# Mutations in a minibinder designed against the phosphatase KdsC

The target is 3-deoxy-D-manno-octulosonate 8-phosphate phosphatase KdsC, from the Terrabacteria group.

Target sequence: MSNALNFKDKIKLVISDFDGIFTDGSIYISDDGQNSYKKISYQDIMGVSILIKNNIDFAIISGEKSGAISYLKNKFPKIVVHEGIRDKLIVLKKIINEYNINLDNVVYIGDDINDIECLKFVNNKFTVKNGNFKVKKVDNIQIIEKNEYGFGAFRQIVDEVIINNEKFC

Starting binder sequence: SLTEFYKVSVFIVPRRNEDGERVTQILVVLMHKANPERDTELGPFPTRAIARAVRAAVLEAMQ

The predicted pose of the binder on its target:
């Protein structure tokens, strides 16, 4: 990859928003208006599997509840899910405290205004090309260029985490 | 019959186009019942009526 991502240390915990990271931010609304769906990529699902196989903990913090998040939790029972969250920073701090790890070992991935305080708090911070312009202004943020609509962006970050971590074994 | 493996539905999808403009797309989606990686999107269509006609034609072709 010509634009390799940088990490402060070995990564032990990855924390991500869901909408705009695992999805392109779209909601598919049924013709009768009664149902809504979200599309996720198999590449990003495999990203979660890769983290688990490499003993890297993974958490989702989402402002909404979603069947797509429930699908991931059912497929990967070891992941941590917090959904319906109004204040993501409070939850982020609780997760990090429970792991008792350095902020240099943590990744946060977010794309919108409600992620800014979380992004400012961690030392390895990432957004996507189509993320909010205010998020892109966060100091030292790294922007993922692989997929403009979010699909495969999570997987790219995971692949780079694995490459980074090989330097510490 | 392919209808054993797919659900075919009309969706209304607000999204951004290649120029970053907000658009609402009317799509027909062939949703694979077991494997979402095989999902196929058709469209966008200019009206919901056209999308419903396309859905019907796809279902007929799958017989």
């Amino acid at each position: 990859m010509s634009n390799a991502l940088n990490f402060k240390d070995k990564i032990k915990l990855v924390i991500s928003d869901f909408d705009g990271i695992f999805t392109d931010g779209s909601i598919y609304i049924s013709d009768d208006g009664q149902n809504s769906y979200k599309k996720i990529s198999y590449q990003d699902i495999m990203g979660v599997s890769i983290l688990i196989k490499n003993n890297i903990d993974f958490a989702i913090i989402s402002g909404e509840k979603s069947g797509a998040i429930s699908y991931l939790k059912n497929k990967f029972p070891k992941i941590v899910v917090h959904e319906g969250i109004r204040d993501k920073l409070i939850v982020l701090k609780k997760i990090i405290n429970e792991y008792n790890i350095n902020l240099d070992n943590v990744v946060y991935i977010g794309d919108d205004i409600n992620d800014i305080e979380c992004l400012k708090f961690v030392n390895n911070k990432f957004t996507v090309k189509n993320g909010n312009f205010k998020v892109k202004k966060v100091d030292n943020i790294q922007i993922i260029e692989k997929n403009e609509y979010g699909f495969g962006a999570f997987r790219q970050i995971v692949d780079e985490v694995i490459i980074n971590n090989e330097k510490f074994c | 019959s392919l209808t054993e493996f797919y659900k075919v539905s009309v969706f209304i999808v607000p999204r951004r186009n290649e120029d970053g403009e907000r658009v609402t797309q009317i799509l027909v989606v062939l949703m694979h019942k077991a494997n979402p990686e095989r999902d196929t999107e058709l469209g966008p269509f200019p009206t919901r009526a056209i999308a419903r006609a396309v859905r019907a034609a796809v279902l007929e072709a799958m017989q």

All structures are modelled, and every effect on binding is a prediction drawn from them, not a measurement.

## 1. Candidate E37N

Following E37N, predicted binding is essentially unaltered from the parent, the best design so far. In a binder loop, Glu37 packs against target Tyr42 and hydrogen-bonds to its backbone. The shorter Asn37 keeps only the packing, suggesting that the bond contributes little.

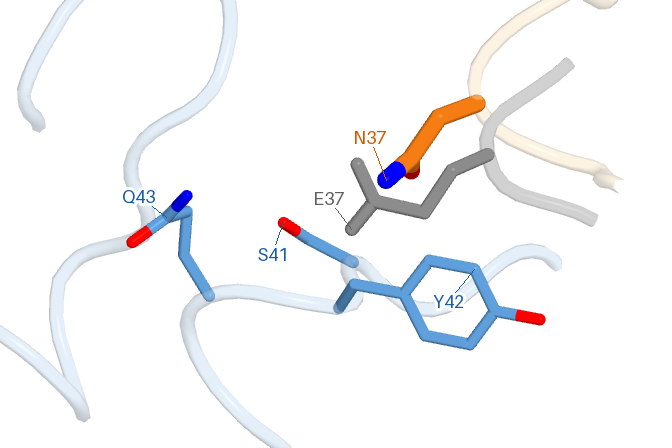
E37N near target Ser41, Tyr42 and Gln43, with the old side chain gray, the new one orange and target residues blue. Only one of the repeated predictions is pictured each time, with dashes for its possible hydrogen bonds; some don't hold up in repeat predictions, and the text doesn't count them.

## 2. Candidate E18P

Under the E18P variant, interaction with the target is expected to be largely unaffected. Neither glutamate nor proline at this binder loop position touches the target consistently. Binder Glu37 loses its bond to the target Tyr42 backbone, again at no evident cost.

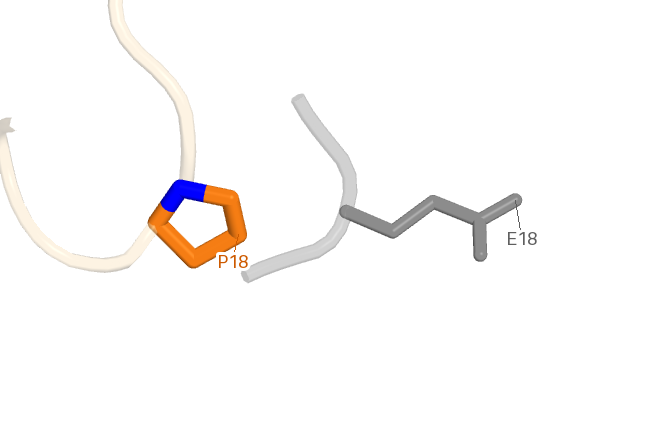
E18P, with the old binder laid onto the new pose and no target residue close enough to draw.

## 3. Candidate V13T/R15Q

V13T/R15Q is computed to bind worse than the parent. In the binder's first strand, Val13 packs against target Tyr28, while Arg15 hydrogen-bonds to that tyrosine and forms a salt bridge with target Asp24. Threonine adds polarity and glutamine removes a charge, so either could be responsible. The candidate cannot be placed reliably, leaving its contacts unknown.

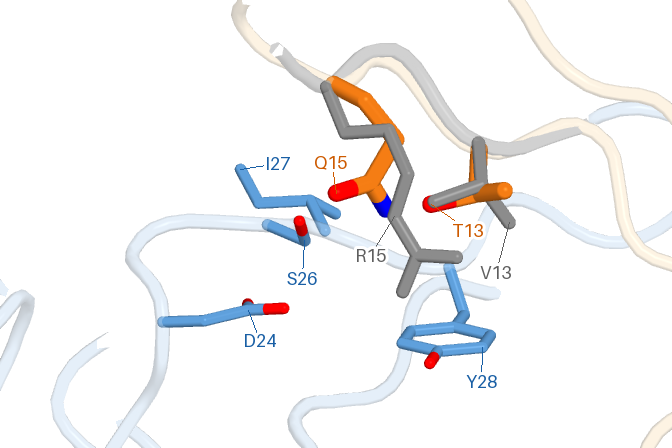
V13T/R15Q laid onto the parent's pose, near target Asp24, Ser26, Ile27 and Tyr28.

## 4. Candidate V10K/P14V

V10K/P14V probably makes little difference to predicted binding. In the first strand, binder Lys10 retains valine's packing on target Asp31 but exchanges a backbone hydrogen bond for a salt bridge. Binder Val14 gives up proline's packing on target Ile29 and pairs with the Ile27 backbone. Elsewhere, binder Asp39 gains a salt bridge to target Lys39, while packing on target Tyr42 and some on Tyr28 is lost. These changes may cancel.

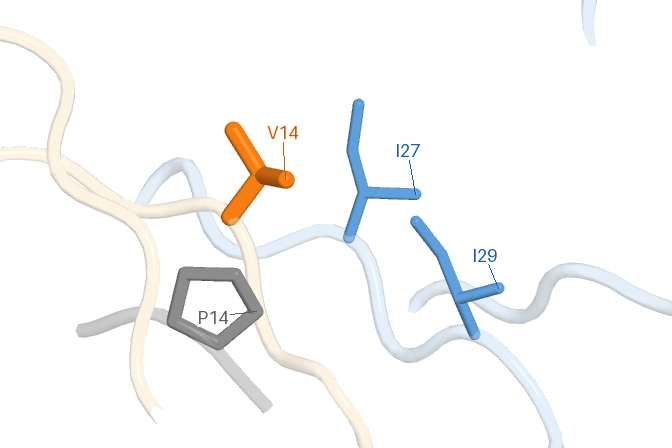
P14V beside target Ile27 and Ile29.

## 5. Candidate F11L

The prediction for F11L is that binding deteriorates. Binder Phe11, in the first strand, rests against target Tyr28, Ser30 and Tyr37. Leucine lacks the broad ring that likely suits this aromatic patch, although the modelled pose is too uncertain to show which contacts survive.

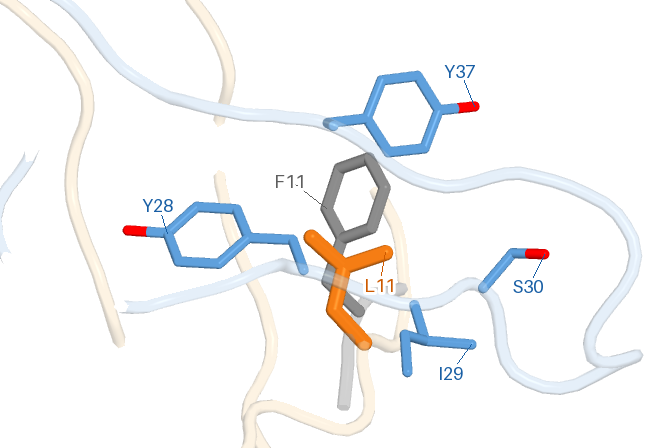
F11L beside target Tyr28, Ile29, Ser30 and Tyr37.

## 6. Candidate P14K

Following P14K, predicted binding is greatly enhanced, and this candidate becomes the parent. Unlike proline, binder Lys14 has a backbone NH, and it pairs with the backbone of target Ile27 while still packing on Ile29. Valine made the same bond without that packing, so the combination may be what helps. Binder Arg15 now also packs on target Ser26 and binder Asp39 forms a salt bridge with target Lys39, while binder Glu37 leaves target Tyr42.

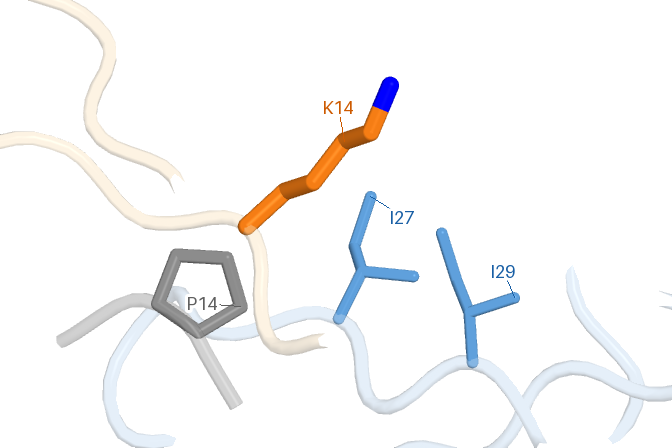
P14K beside target Ile27 and Ile29.

## 7. Candidate F11M/K14P

With F11M/K14P, the modelled interaction is disfavoured. Binder Met11 touches the same target residues as phenylalanine, but restoring Pro14 removes the backbone bond to target Ile27. The salt bridge to target Lys39 also disappears, as does binder Arg48's bond to the target Asp31 backbone. New packing on target Tyr37 and Tyr42 does not compensate. The reversion could explain the decline, so methionine's own effect is unresolved.

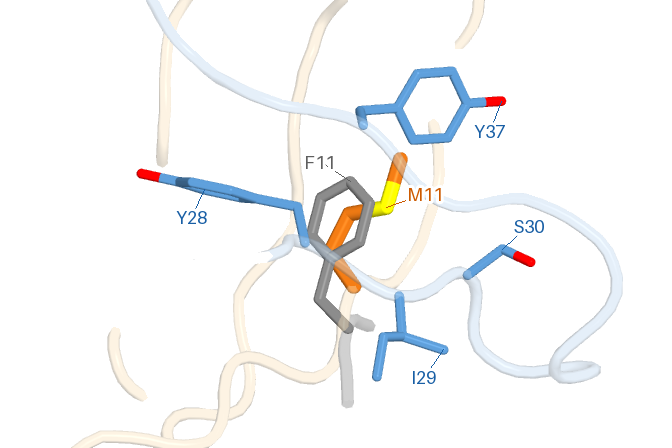
F11M beside target Tyr28, Ile29, Ser30 and Tyr37.

## 8. Candidate D19R/E41K

D19R/E41K is computed to bind far better than the parent and replaces it. Binder Arg19, in a loop, only grazes target Asn132 and Phe133, where aspartate had no lasting contact. In the third strand, binder Lys41 trades glutamate's hydrogen bond to target Tyr28 for packing, despite the like charge of target Lys39 nearby. Binder Arg15 loses its hydrogen bonds to target Ser26 and Tyr28.

The unmutated binder Glu18 now packs on target Asn130, pairs with the Phe133 backbone and forms a salt bridge with Lys136. This new patch plausibly explains the gain, which cannot be assigned to either mutation alone.

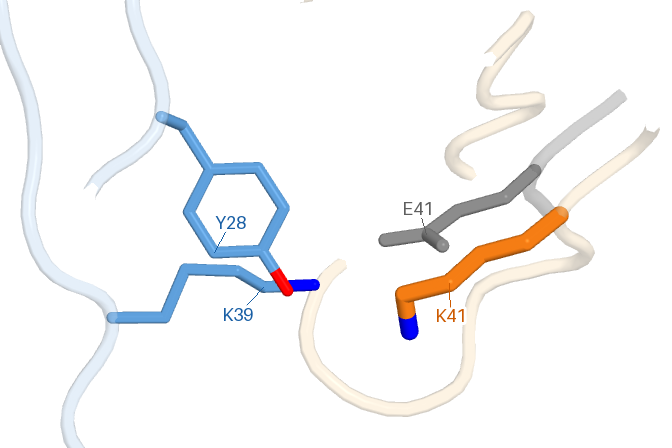
E41K beside target Tyr28 and Lys39.

## 9. Candidate I12V/R15K

I12V/R15K probably impairs binding, according to the model. Binder Val12 preserves isoleucine's backbone pairing with target Ile29, and binder Lys15 packs on target Ser26 as arginine does. Further away, binder Arg48 loses its salt bridge to target Asp31. That loss may contribute, but the contacts at the mutated sites offer no explanation.

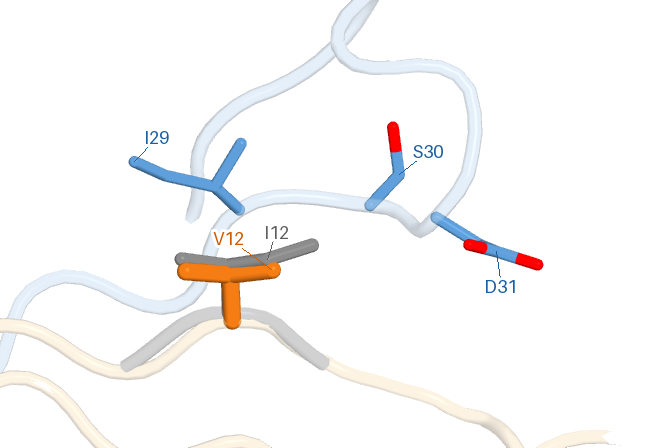
I12V near target Ile29, Ser30 and Asp31.

## 10. Candidate K41M

For K41M, the forecast is that binding deteriorates sharply. Binder Met41 still packs on target Tyr28 and removes the like-charge pairing with target Lys39. However, binder Glu18 loses its bonds to target Phe133 and Lys136, and binder Glu37 loses a hydrogen bond to target Ser41. Lysine may therefore help indirectly, by supporting a pose in which the loops engage.

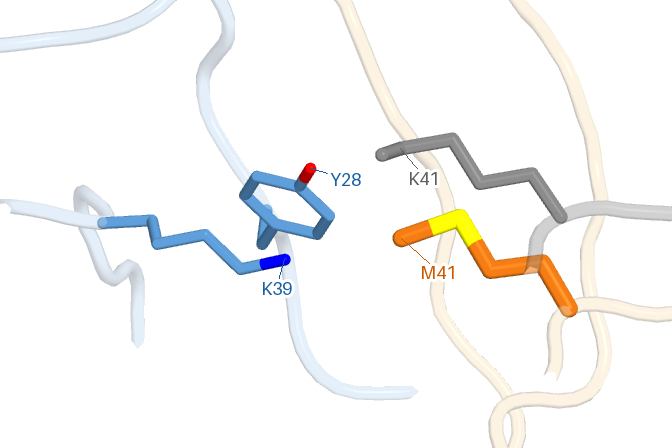
K41M beside target Tyr28 and Lys39.

## 11. Candidate F11L/R48M

Following F11L/R48M, predicted binding is greatly reduced. Binder Leu11 keeps target Tyr28 but no longer reaches Ser30 or Tyr37. In the binder's helix, the uncharged Met48 merely packs on target Asp31, where arginine made a salt bridge and a bond to the backbone. New hydrogen bonds to target Asn132 and Tyr28 do not offset this. F11L alone was unfavourable in the starting design, but the share due to R48M is unknown.

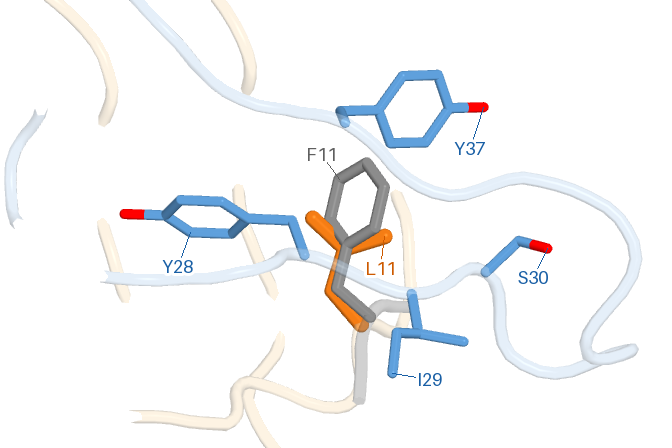
F11L near target Tyr28, Ile29, Ser30 and Tyr37.

## 12. Candidate E18A

Under the E18A variant, interaction is expected to be strongly disfavoured. Binder Ala18 keeps the backbone bond to target Phe133 but loses the packing on Asn130 and the salt bridge to Lys136. Binder Lys41 switches from packing to hydrogen bonding with target Tyr28, and the bond to target Ser41 is lost. Dispensable in the starting design, the glutamate side chain appears important once its loop meets the target.

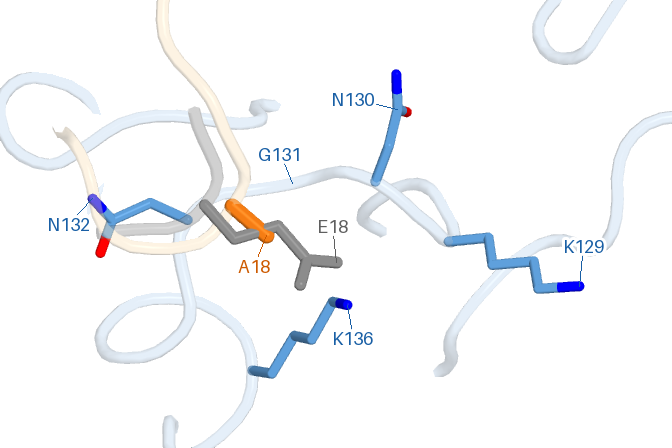
E18A near target Lys129, Asn130, Gly131, Asn132 and Lys136.

## 13. Candidate R15K

R15K is computed to bind far worse than the parent. Binder Lys15 retains both the positive charge and the packing on target Ser26, and binder Lys41 gains a hydrogen bond to target Tyr28. These contacts do not explain the decline, though arginine's flat guanidinium group may fit in a way that lysine cannot.

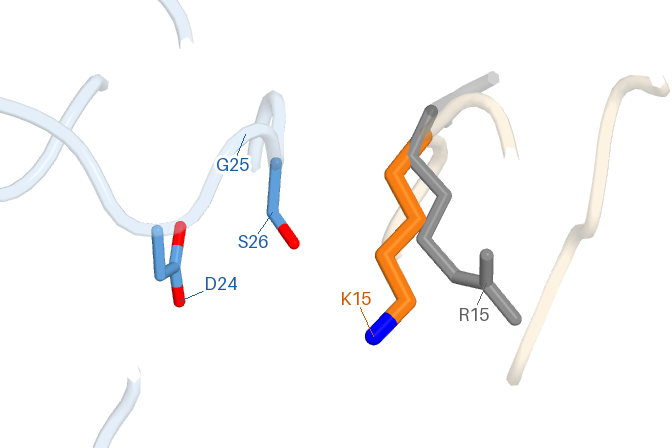
R15K near target Asp24, Gly25 and Ser26.

## 14. Candidate E18D/R38Y

E18D/R38Y probably impairs predicted binding severely. Binder Asp18 keeps the charge and the backbone bond to target Phe133, but seems too short to reach Asn130 and Lys136. In another binder loop, Tyr38 only brushes target Tyr149, against which arginine packs. Binder Lys41 trades its packing on target Tyr28 for a hydrogen bond and gains a salt bridge to target Asp24. Either mutation could account for the decline.

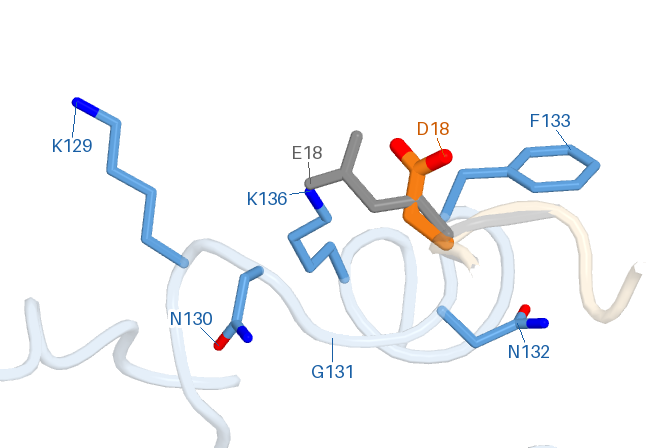
E18D near target Lys129, Asn130, Gly131, Asn132, Phe133 and Lys136.

## 15. Candidate V10A

The modelled result for V10A is that binding deteriorates markedly. Binder Val10 packs on target Asp31, whereas alanine makes only glancing contact with target Ile29, Ser30 and Asp31. Binder Phe11 also loses target Ser30, and binder Arg48 loses its salt bridge to target Asp31. Since lysine was tolerated alongside P14V, this end of the strand may need bulk more than valine specifically.

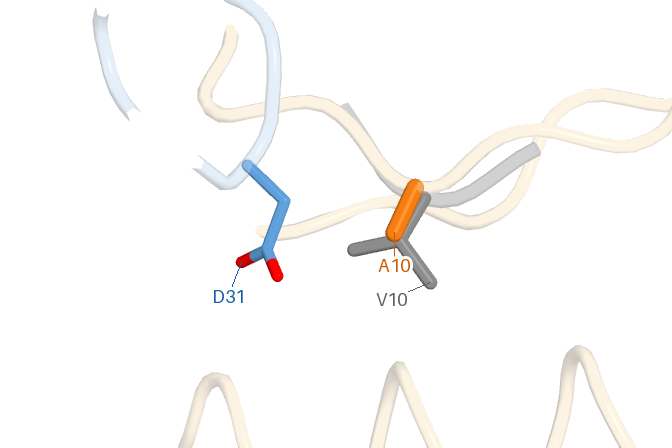
V10A beside target Asp31.

## 16. Candidate R38M

Following R38M, predicted binding is reduced. Binder Arg38 packs on target Tyr149, but methionine holds no stable contact, and new bonds from binder Lys41 to target Asp24 and Tyr28 do not compensate. A cation against the aromatic ring could explain the preference for arginine, and would fit the faint contact made by Tyr38.

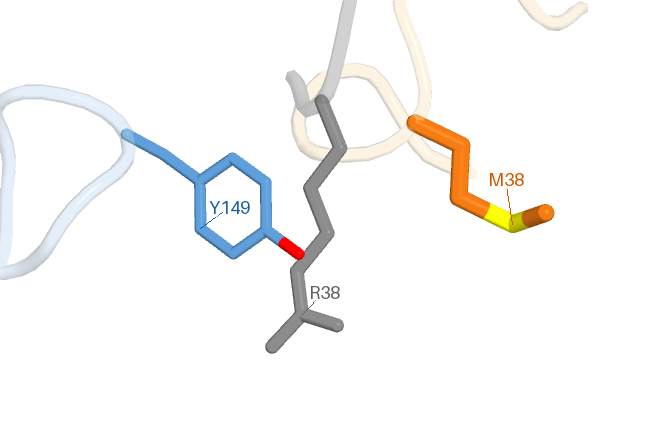
R38M beside target Tyr149.

## 17. Candidate E18P/R19E

With E18P/R19E, the computed interaction is strongly disfavoured. Binder Pro18 retains the backbone bond to target Phe133 but, like alanine and aspartate, loses Asn130 and Lys136. Binder Glu19 skims target Asn132 and Phe133 much as arginine does. Losing the Glu18 side chain may be enough to explain the result, so the effect of reversing the neighbouring charge remains open.

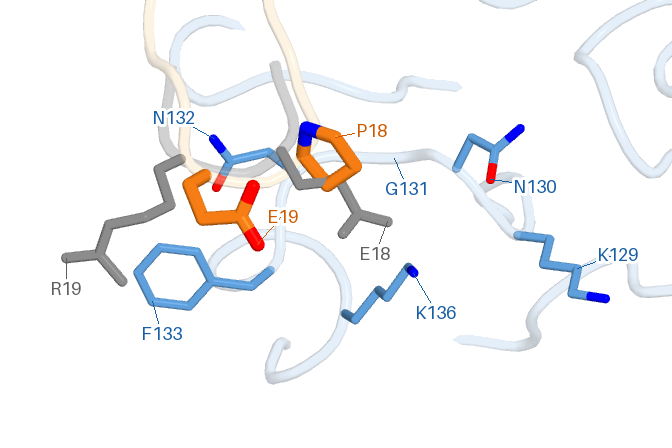
E18P/R19E near target Lys129, Asn130, Gly131, Asn132, Phe133 and Lys136.

## 18. Candidate R15Y

R15Y is modelled as roughly equivalent to the parent, which is retained. Binder Tyr15 packs on target Ser26 just as arginine does. Because neutral tyrosine is tolerated and cationic lysine is not, a large, flat side chain seems to matter more here than charge.

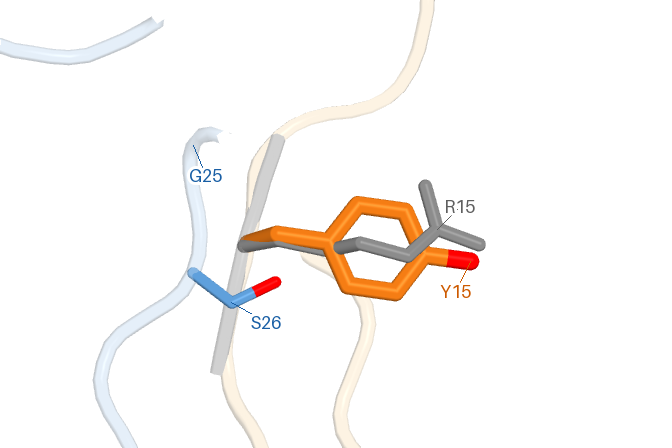
R15Y beside target Gly25 and Ser26.

## The best design and what the target favours

The best design carries P14K/D19R/E41K. It has a confidently modelled interface and is predicted to bind far better than the starting design.

Final binder sequence: SLTEFYKVSVFIVKRRNERGERVTQILVVLMHKANPERDTKLGPFPTRAIARAVRAAVLEAMQ

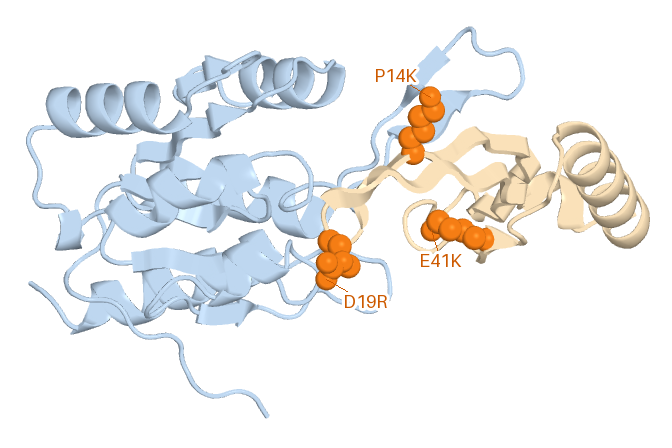
The final complex, with the target pale blue, the binder pale orange and side chains that differ from the start as orange spheres.

The predictions favour a binder strand that pairs with target Ile27 and Ile29 through the backbones of Lys14 and Ile12. Binder position 14 does best with a free backbone NH and a side chain that packs on target Ile29. Along the same strand, they favour more bulk than alanine at position 10, phenylalanine at 11 against target Tyr28, Ser30 and Tyr37, and a large, flat residue at 15 against target Ser26. Binder Val13 adds packing on target Tyr28.

Around this strand, the predictions favour a full-length glutamate at binder position 18 for target Asn130 and Lys136, arginine at 38 for target Tyr149, and lysine at 41 beside target Tyr28. Binder Arg48 and Arg52 pair with target Asp31, and binder Asp39 with target Lys39, although none of these binder residues is mutated alone. The role of binder Arg19 is likewise unresolved.

The binder changes to avoid are alanine at 10, leucine at 11, proline at 14, lysine at 15, a shorter side chain at 18, and methionine at 38 or 41. Even relieving an apparent charge repulsion can lower predicted binding when contacts elsewhere are lost with it.